Client: My target is TDRD12, a putative ATP-dependent RNA helicase from Bombyx mori. The site is a patch of strands and adjoining loops, and the binder is an antibody Fv.

Target sequence, possibly a single domain: LSKPKICWSQNKNTVKLKILIAGIEDYKLKIEDRAVAFSANHCDVEYGFKLELYGVVDVNKSRHSNKGQYVLVTMTKLMCRNWLALT

Starting design: VH: QVQLVQSGAEVKKPGASVKVSCKAFGYTFTGHMMHWVRQAPGQGLEWVGWINPNEGYTYYAQKFQGRVTMTRDTSISTAYMELSRLRSDDTAVYYCARWEEDMDFGAFDVWGQGTMVTVSS VL: DIQMTQSPSSVSASVGDRVTIACRASQDIASHLNWYQQRPGKAPQLLIYASSSLQSGVPSRFSGSGSGTDFTLTINSLQPEDFATYYCQQNDSTPNTFGGGTKLEIK

Predicted starting complex, target first:
């Protein structure tokens, strides 16, 4: 299972995760309180990962979408403070 | 002074192909996505597709799959869009547009002047 | 694909009037909505990004608002140069679809 490149940023309220796979047509993404899981099949390569997050997120206020060049995951933090790392 | 300069107007017959160029000035060409958008006379804007000029990856609107090819030449900071098997409803102004993006937004912040492509018998 | 519906398709107004233009998305796009102005015979120009942020150089008489599915562009105190066609565009999900446009004509 190939692991795609990711990058991330934050403010006090949110964590944004970019999953750097361009041109995918379909993917599965699951956000849990302290985890995010991704999978996709693209160009005959199977991609996937699961990250255990540094902090807790509000699943119901989190979202994701395919931006074309990447999949953007926007997670709302349960506690409004900066994380020291993504995981 | 970021600028996109497109090739001149074209008149084509049905069944022909057209290749429109878009030369970029004033920024690092490979640092931004390039999109193509067309507009038939009196009509709205219709997205055609994009090219990542750094890696050459493309993605085309379904309507144009099989008829459009987007390429670039990074040595002269130029993007190209070629549309084949032209028909009269391909008559439009074709724009290149630079996609500006950060973590919070994305938009077409710079547009070429447009290239009129007329398809007539 | 996300459908973007603009209304009205055209509007007539006079210099000095206040005009609002609506844009509706077929699904929640958060604040990922742009507005472009296209003057006759010219390329489109970016006015507003991220629903409400003015692009550099855009007069303050333009403002945008909305989130989710419903968005508006407001032009206060119309000027002669504002008579143009206005397009919304979503950038939440590829493909980044445009609304059908709203033509603003002089009365």
């Amino acid at each position: 299972l190939s692991k795609p490149k990711i990058c991330w940023s934050q403010n006090k309220n949110t964590v944004k995760l970019k999953i750097l796979i361009a041109g995918i047509e379909d993917y599965k993404l699951k956000i849990e309180d302290r985890a995010v899981a991704f999978s996709a099949n693209h160009c005959d390569v199977e991609y996937g990962f699961k990250l255990e997050l540094y902090g807790v997120v509000d699943v119901n206020k989190s979202r994701h979408s395919n931006k074309g060049q990447y999949v953007l995951v926007t997670m709302t933090k349960l506690m409004c403070r900066n994380w020291l790392a993504l995981t | 002074q970021v600028q996109l300069v497109q090739s001149g107007a074209e008149v084509k017959k049905p069944g022909a192909s057209v290749k429109v160029s878009c030369k970029a000035f004033g920024y690092t060409f490979t640092g931004h996505m390039m999109h193509w958008v067309r507009q038939a006379p009196g009509q709205g804007l219709e997205w055609v597709g994009w090219i990542n000029p750094n890696e050459g990856y493309t993605y085309y609107a379904q309507k144009f799959q099989g008829r459009v090819t987007m390429t670039r030449d990074t040595s002269i900071s130029t993007a190209y869009m070629e549309l084949s098997r032209l028909r009269s409803d391909d008559t439009a102004v074709y724009y290149c547009a630079r996609w500006e993006e950060d973590m919070d937004f994305g938009a077409f912040d710079v547009w070429g002047q447009g290239t009129m492509v007329t398809v007539s018998s | 694909d996300i459908q973007m519906t603009q209304s009205p398709s055209s509007v007539s107004a006079s210099v000095g009037d206040r005009v609002t233009i609506a844009c509706r998305a077929s699904q929640d796009i958060a604040s990922h909505l742009n507005w472009y102005q296209q003057r006759p015979g010219k390329a489109p120009q970016l006015l507003i990004y991220a629903s409400s942020s003015l692009q550099s150089g855009v007069p303050s008489r333009f403002s945008g608002s909305g989130s989710g599915t419903d968005f508006t562009l407001t032009i206060n105190s119309l000027q002669p140069e504002d008579f143009a066609t206005y397009y919304c565009q979503q950038n939440d999900s590829t493909p980044n679809t445009f609304g059908g446009g709203t033509k603003l004509e002089i009365k």

Consultant: Every structure and every effect on binding here is a computational call, not a measurement. I mark antibody residues HC for the heavy chain and LC for the light chain, numbered sequentially along each.

Client: Does LC H32Y represent an improvement in binding over the starting design?

Consultant: Yes, a predicted improvement. The histidine in CDR-L1 only grazes target R63 and K67, whereas tyrosine rests against K67. Its larger ring plausibly covers more of the lysine's hydrocarbon stem. Elsewhere, HC M103 gains a backbone hydrogen bond to target K18, and HC D104 meets target L72. The substitution is kept.

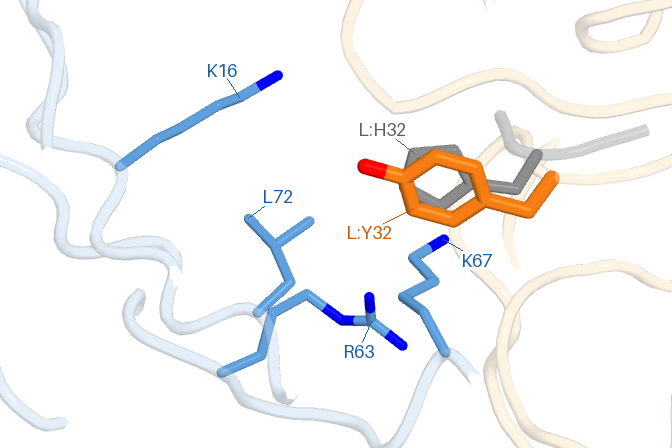
LC H32Y, with the old side chain in gray, the new one in orange, and target K16, R63, K67 and L72 in blue. Throughout, dashed lines are the polar contacts of just the one model drawn; a bond that most other predictions lack is treated as absent in the text.

Client: Relative to the best design so far, is the HC M33N mutant a tighter or a looser binder?

Consultant: Far looser, by prediction. Both side chains lie against target Q69 from CDR-H1, but asparagine is shorter and polar, so it probably supplies less nonpolar cover. Contacts shift elsewhere too: HC D104 gains a salt bridge to target K18, while backbone hydrogen bonds from HC M103 to target K18 and from LC D28 to target R63 disappear. Methionine stays.

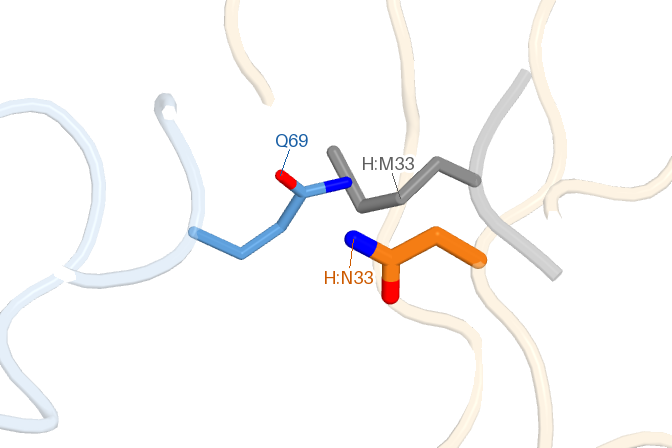
HC M33N beside target Q69.

Client: Should I expect LC T94S to boost binding?

Consultant: No, expect essentially no change. This CDR-L3 threonine forms a backbone-to-backbone hydrogen bond with target N66 and nestles against N66, K67 and G68. Serine, lacking the methyl group, loses that packing but keeps the bond, which may be what matters more. A new salt bridge from HC E101 to target K18 could also compensate. Threonine stays.

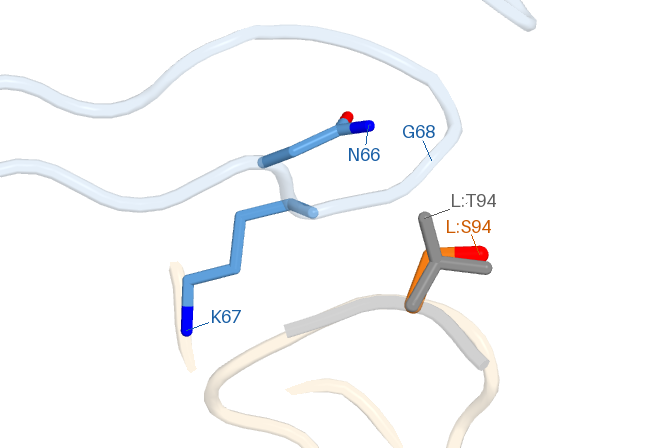
LC T94S with target N66, K67 and G68.

Client: True or false: HC M33W strengthens binding.

Consultant: True, predicted binding improves. Tryptophan keeps methionine's contact with target Q69 and also reaches A22 on another target loop. HC D104 adds a backbone hydrogen bond to target K67. Taken with the asparagine result, this suggests that the position suits a hydrophobic side chain. HC M33W is carried forward with LC H32Y.

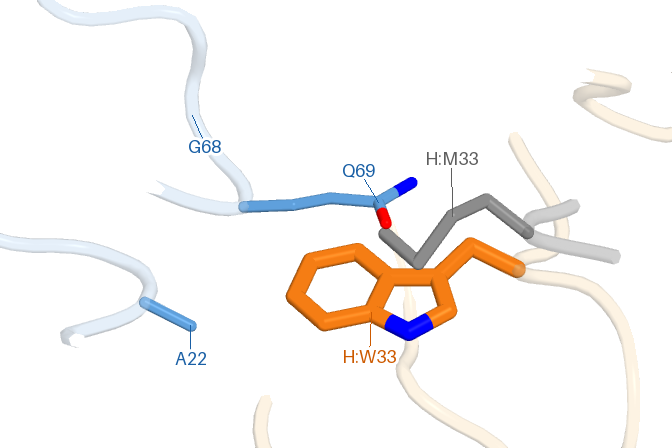
HC M33W with target A22, G68 and Q69.

Client: If LC I29Y were the only difference from the best design so far, would binding remain the same?

Consultant: No, it is predicted to fall sharply. The CDR-L1 isoleucine only brushes target R63, and the mutant cannot be placed reliably on the target, so contacts offer no explanation. This position commonly points inward to support the loop, where a bulky tyrosine might not fit. Isoleucine stays.

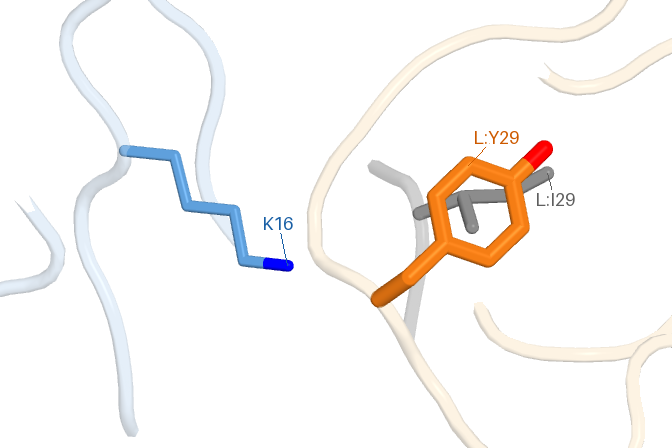
LC I29Y, with the old binder laid onto the new pose and target K16 drawn.

Client: Does the LC T94E mutant represent an improvement?

Consultant: No, a large predicted regression. Threonine sits close against target N66 and G68, while the glutamate mutant has no dependable bound arrangement. I can only infer that a long, charged side chain is hard to accommodate where the backbones meet. It is not kept.

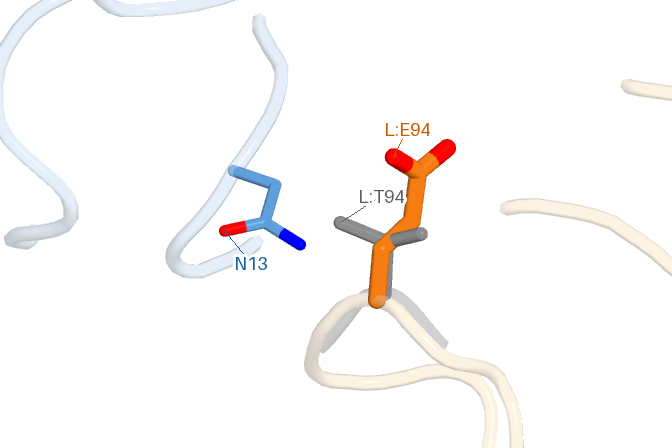
LC T94E, with the old binder laid onto the new pose and target N13 drawn.

Client: Is LC N91Y tighter or looser than the best design so far?

Consultant: Tighter, as modelled. Asparagine and tyrosine make the same backbone hydrogen bond from CDR-L3 to target K67, so the direct contact does not explain it. Elsewhere, HC H35 gains a hydrogen bond to target Q69, HC W50 meets target A22 and HC M103 meets target S9, although HC D104 loses its bond to target K67. The ring may help seat the neighboring loops. LC N91Y is carried forward.

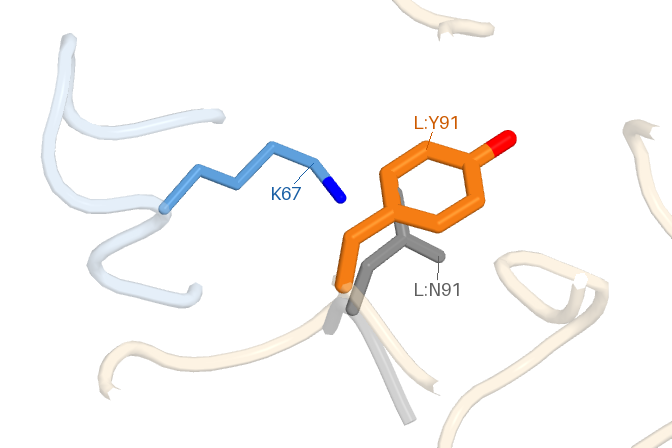
LC N91Y beside target K67.

Client: Should I expect a boost from HC E101W/M103N?

Consultant: No, expect a steep decline. In CDR-H3, HC E101 hydrogen-bonds to target Y70 and lies against it. Tryptophan still touches Y70 but bonds to target Q69 instead, and HC H35 loses its own bond to Q69. Asparagine at HC 103 keeps the backbone bond to target K18 but gives up methionine's contact with target S9. Either the altered bonding or the lost packing could be responsible, since the substitutions come together. Neither is kept.

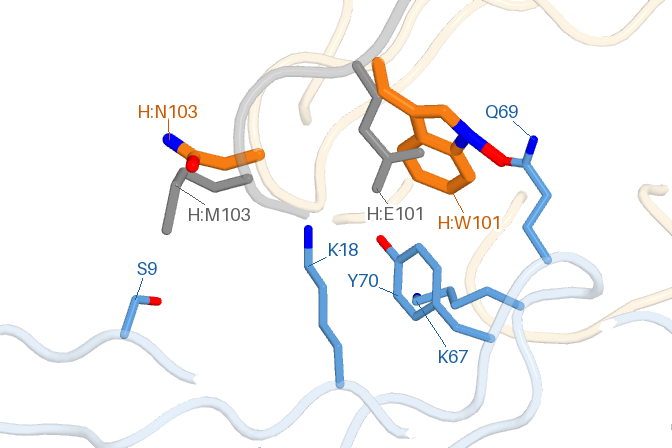
HC E101W/M103N with target S9, K18, K67, Q69 and Y70.

Client: True or false: HC W33Q/LC S93T strengthens binding.

Consultant: False; predicted binding gets weaker. Glutamine hydrogen-bonds to target Q69 but loses tryptophan's contact with target A22. HC W50 shifts from target A22 and G23 to Q69, and HC H35 loses its bond there. At LC 93, serine and threonine alike only skim target S65 and N66. That makes the loss of hydrophobic surface at HC 33 the likelier cause, though the pair does not isolate it. Both are dropped.

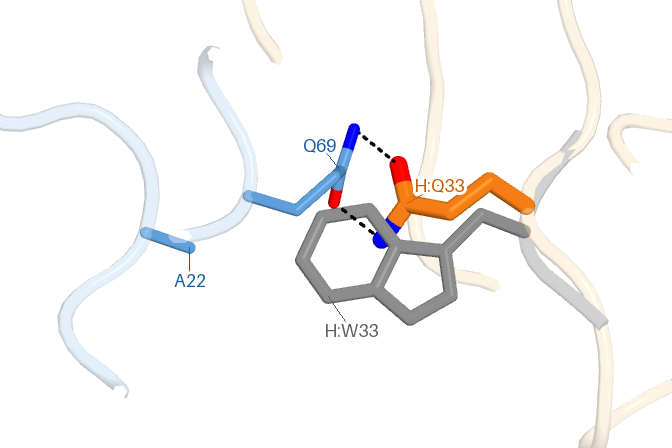
HC W33Q with target A22 and Q69.

Client: If HC W99G were the only difference, would binding remain the same?

Consultant: No, a large decrease is predicted. This tryptophan makes only glancing contact with target Q69, yet with glycine no trustworthy complex emerges. The ring may brace CDR-H3 from within, whereas glycine would leave a cavity and a more flexible backbone. Tryptophan stays.

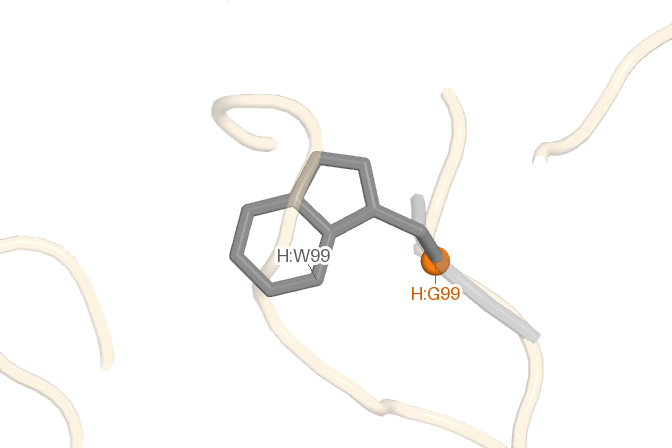
HC W99G, with the old binder laid onto the new pose and no target residue close enough to draw.

Client: Does HC M103W/LC N96Q represent an improvement?

Consultant: Yes, a computed improvement. Methionine touches target S9 and makes a backbone hydrogen bond to K18. Tryptophan spreads across target C7, W8, S9, K16 and K18, keeps that bond and adds a backbone bond to target Y70. A broad, flat ring seems well suited to this strand surface and its lysine stems. LC 96 has no persistent target contact before or after, so the tryptophan is the more visible change, but its share of the gain is not isolated. Both are carried forward.

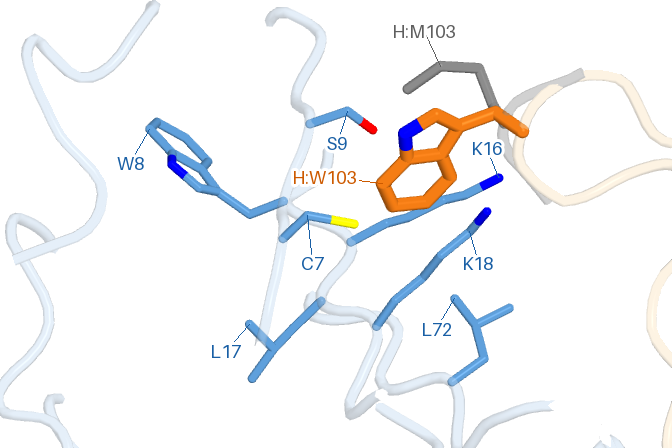
HC M103W with target C7, W8, S9, K16, L17, K18 and L72.

Client: Relative to the best design so far, is HC H35Y tighter or looser?

Consultant: Slightly looser, by prediction. Both residues hydrogen-bond from CDR-H1 to target Q69. The mutant even gains contacts, including a hydrogen bond from HC Y57 to target H42 and a salt bridge from LC D92 to target K67, so contacts do not account for the dip. The larger ring may crowd its neighbors. Histidine stays.

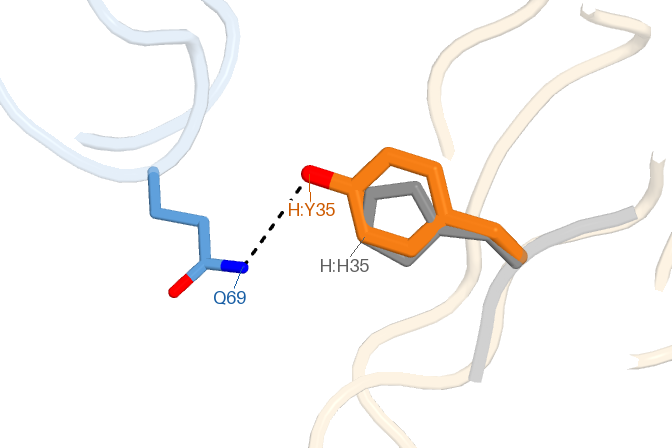
HC H35Y beside target Q69.

Client: Should I expect HC W33I to boost binding?

Consultant: No, expect about the same binding. Isoleucine retains contact with target Q69 but not A22, which HC Y57 now touches. The surrounding contacts rearrange just as in the weaker glutamine-containing mutant, which suggests that hydrophobic character matters more here than reaching A22 directly. Tryptophan stays.

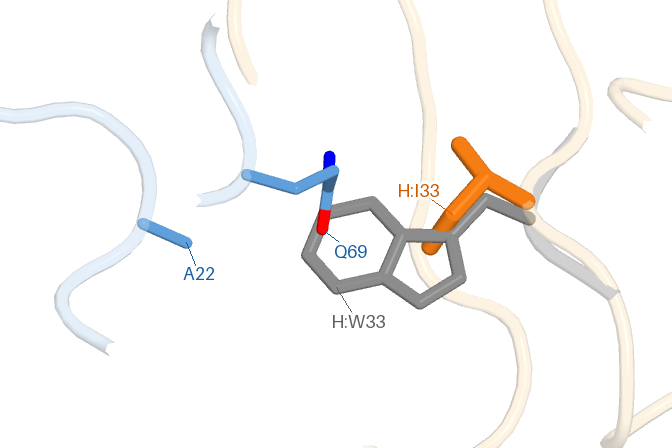
HC W33I with target A22 and Q69.

Client: True or false: LC T94L strengthens binding.

Consultant: False; modelled binding weakens. Leucine preserves the backbone bond to target N66 and the contact with G68, but no longer nestles against N66. HC H35 also loses its bond to target Q69. New salt bridges from HC E101 to target K18 and from LC D28 to target R63 apparently do not compensate. With serine tolerated and glutamate disfavored, the position seems to need a small side chain. Threonine stays.

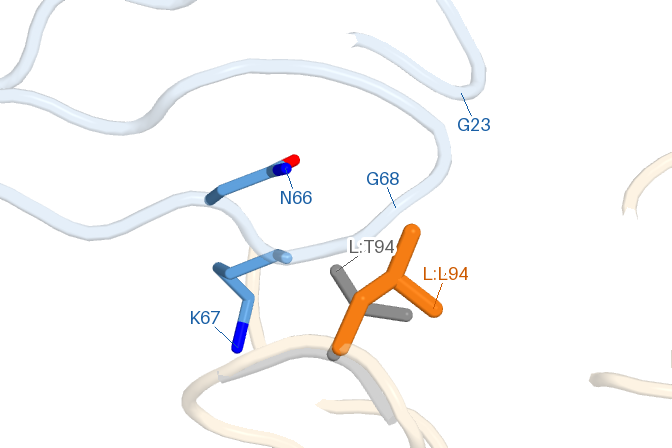
LC T94L with target G23, N66, K67 and G68.

Client: Which design comes out best overall?

Consultant: The one carrying HC M33W/M103W and LC H32Y/N91Y/N96Q. It is predicted to bind far better than the starting design, with a confidently modelled interface.

Its sequence: VH: QVQLVQSGAEVKKPGASVKVSCKAFGYTFTGHWMHWVRQAPGQGLEWVGWINPNEGYTYYAQKFQGRVTMTRDTSISTAYMELSRLRSDDTAVYYCARWEEDWDFGAFDVWGQGTMVTVSS VL: DIQMTQSPSSVSASVGDRVTIACRASQDIASYLNWYQQRPGKAPQLLIYASSSLQSGVPSRFSGSGSGTDFTLTINSLQPEDFATYYCQQYDSTPQTFGGGTKLEIK

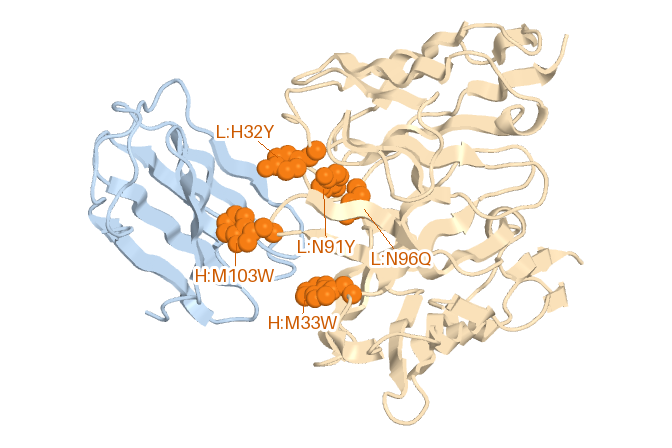
The whole final complex, with the target in pale blue, the binder in pale orange and side chains that differ from the start as orange spheres.

Client: What does this target want from a binder?

Consultant: The predictions favor hydrophobic and aromatic surfaces set among polar anchors. They place tryptophan at HC 103 across the target strands bearing S9, K16 and K18, and tryptophan or isoleucine at HC 33 against target Q69. They prefer tyrosine at LC 32 and LC 91 near target K67, while HC W50 and Y59 cover the target loop around G23.

The anchors include acidic side chains: HC D104 pairs with target K16, LC D92 with target R63, and HC E101 with target Y70. HC H35 bonds to target Q69, and a small threonine or serine at LC 94 suits the backbone pairing with target N66.

The predictions disfavor polar amides at HC 33, leucine or glutamate at LC 94, the HC E101W/M103N pair and, mildly, tyrosine at HC 35. They also favor retaining LC I29 and HC W99, which hardly contact the target but may hold the binding loops in shape.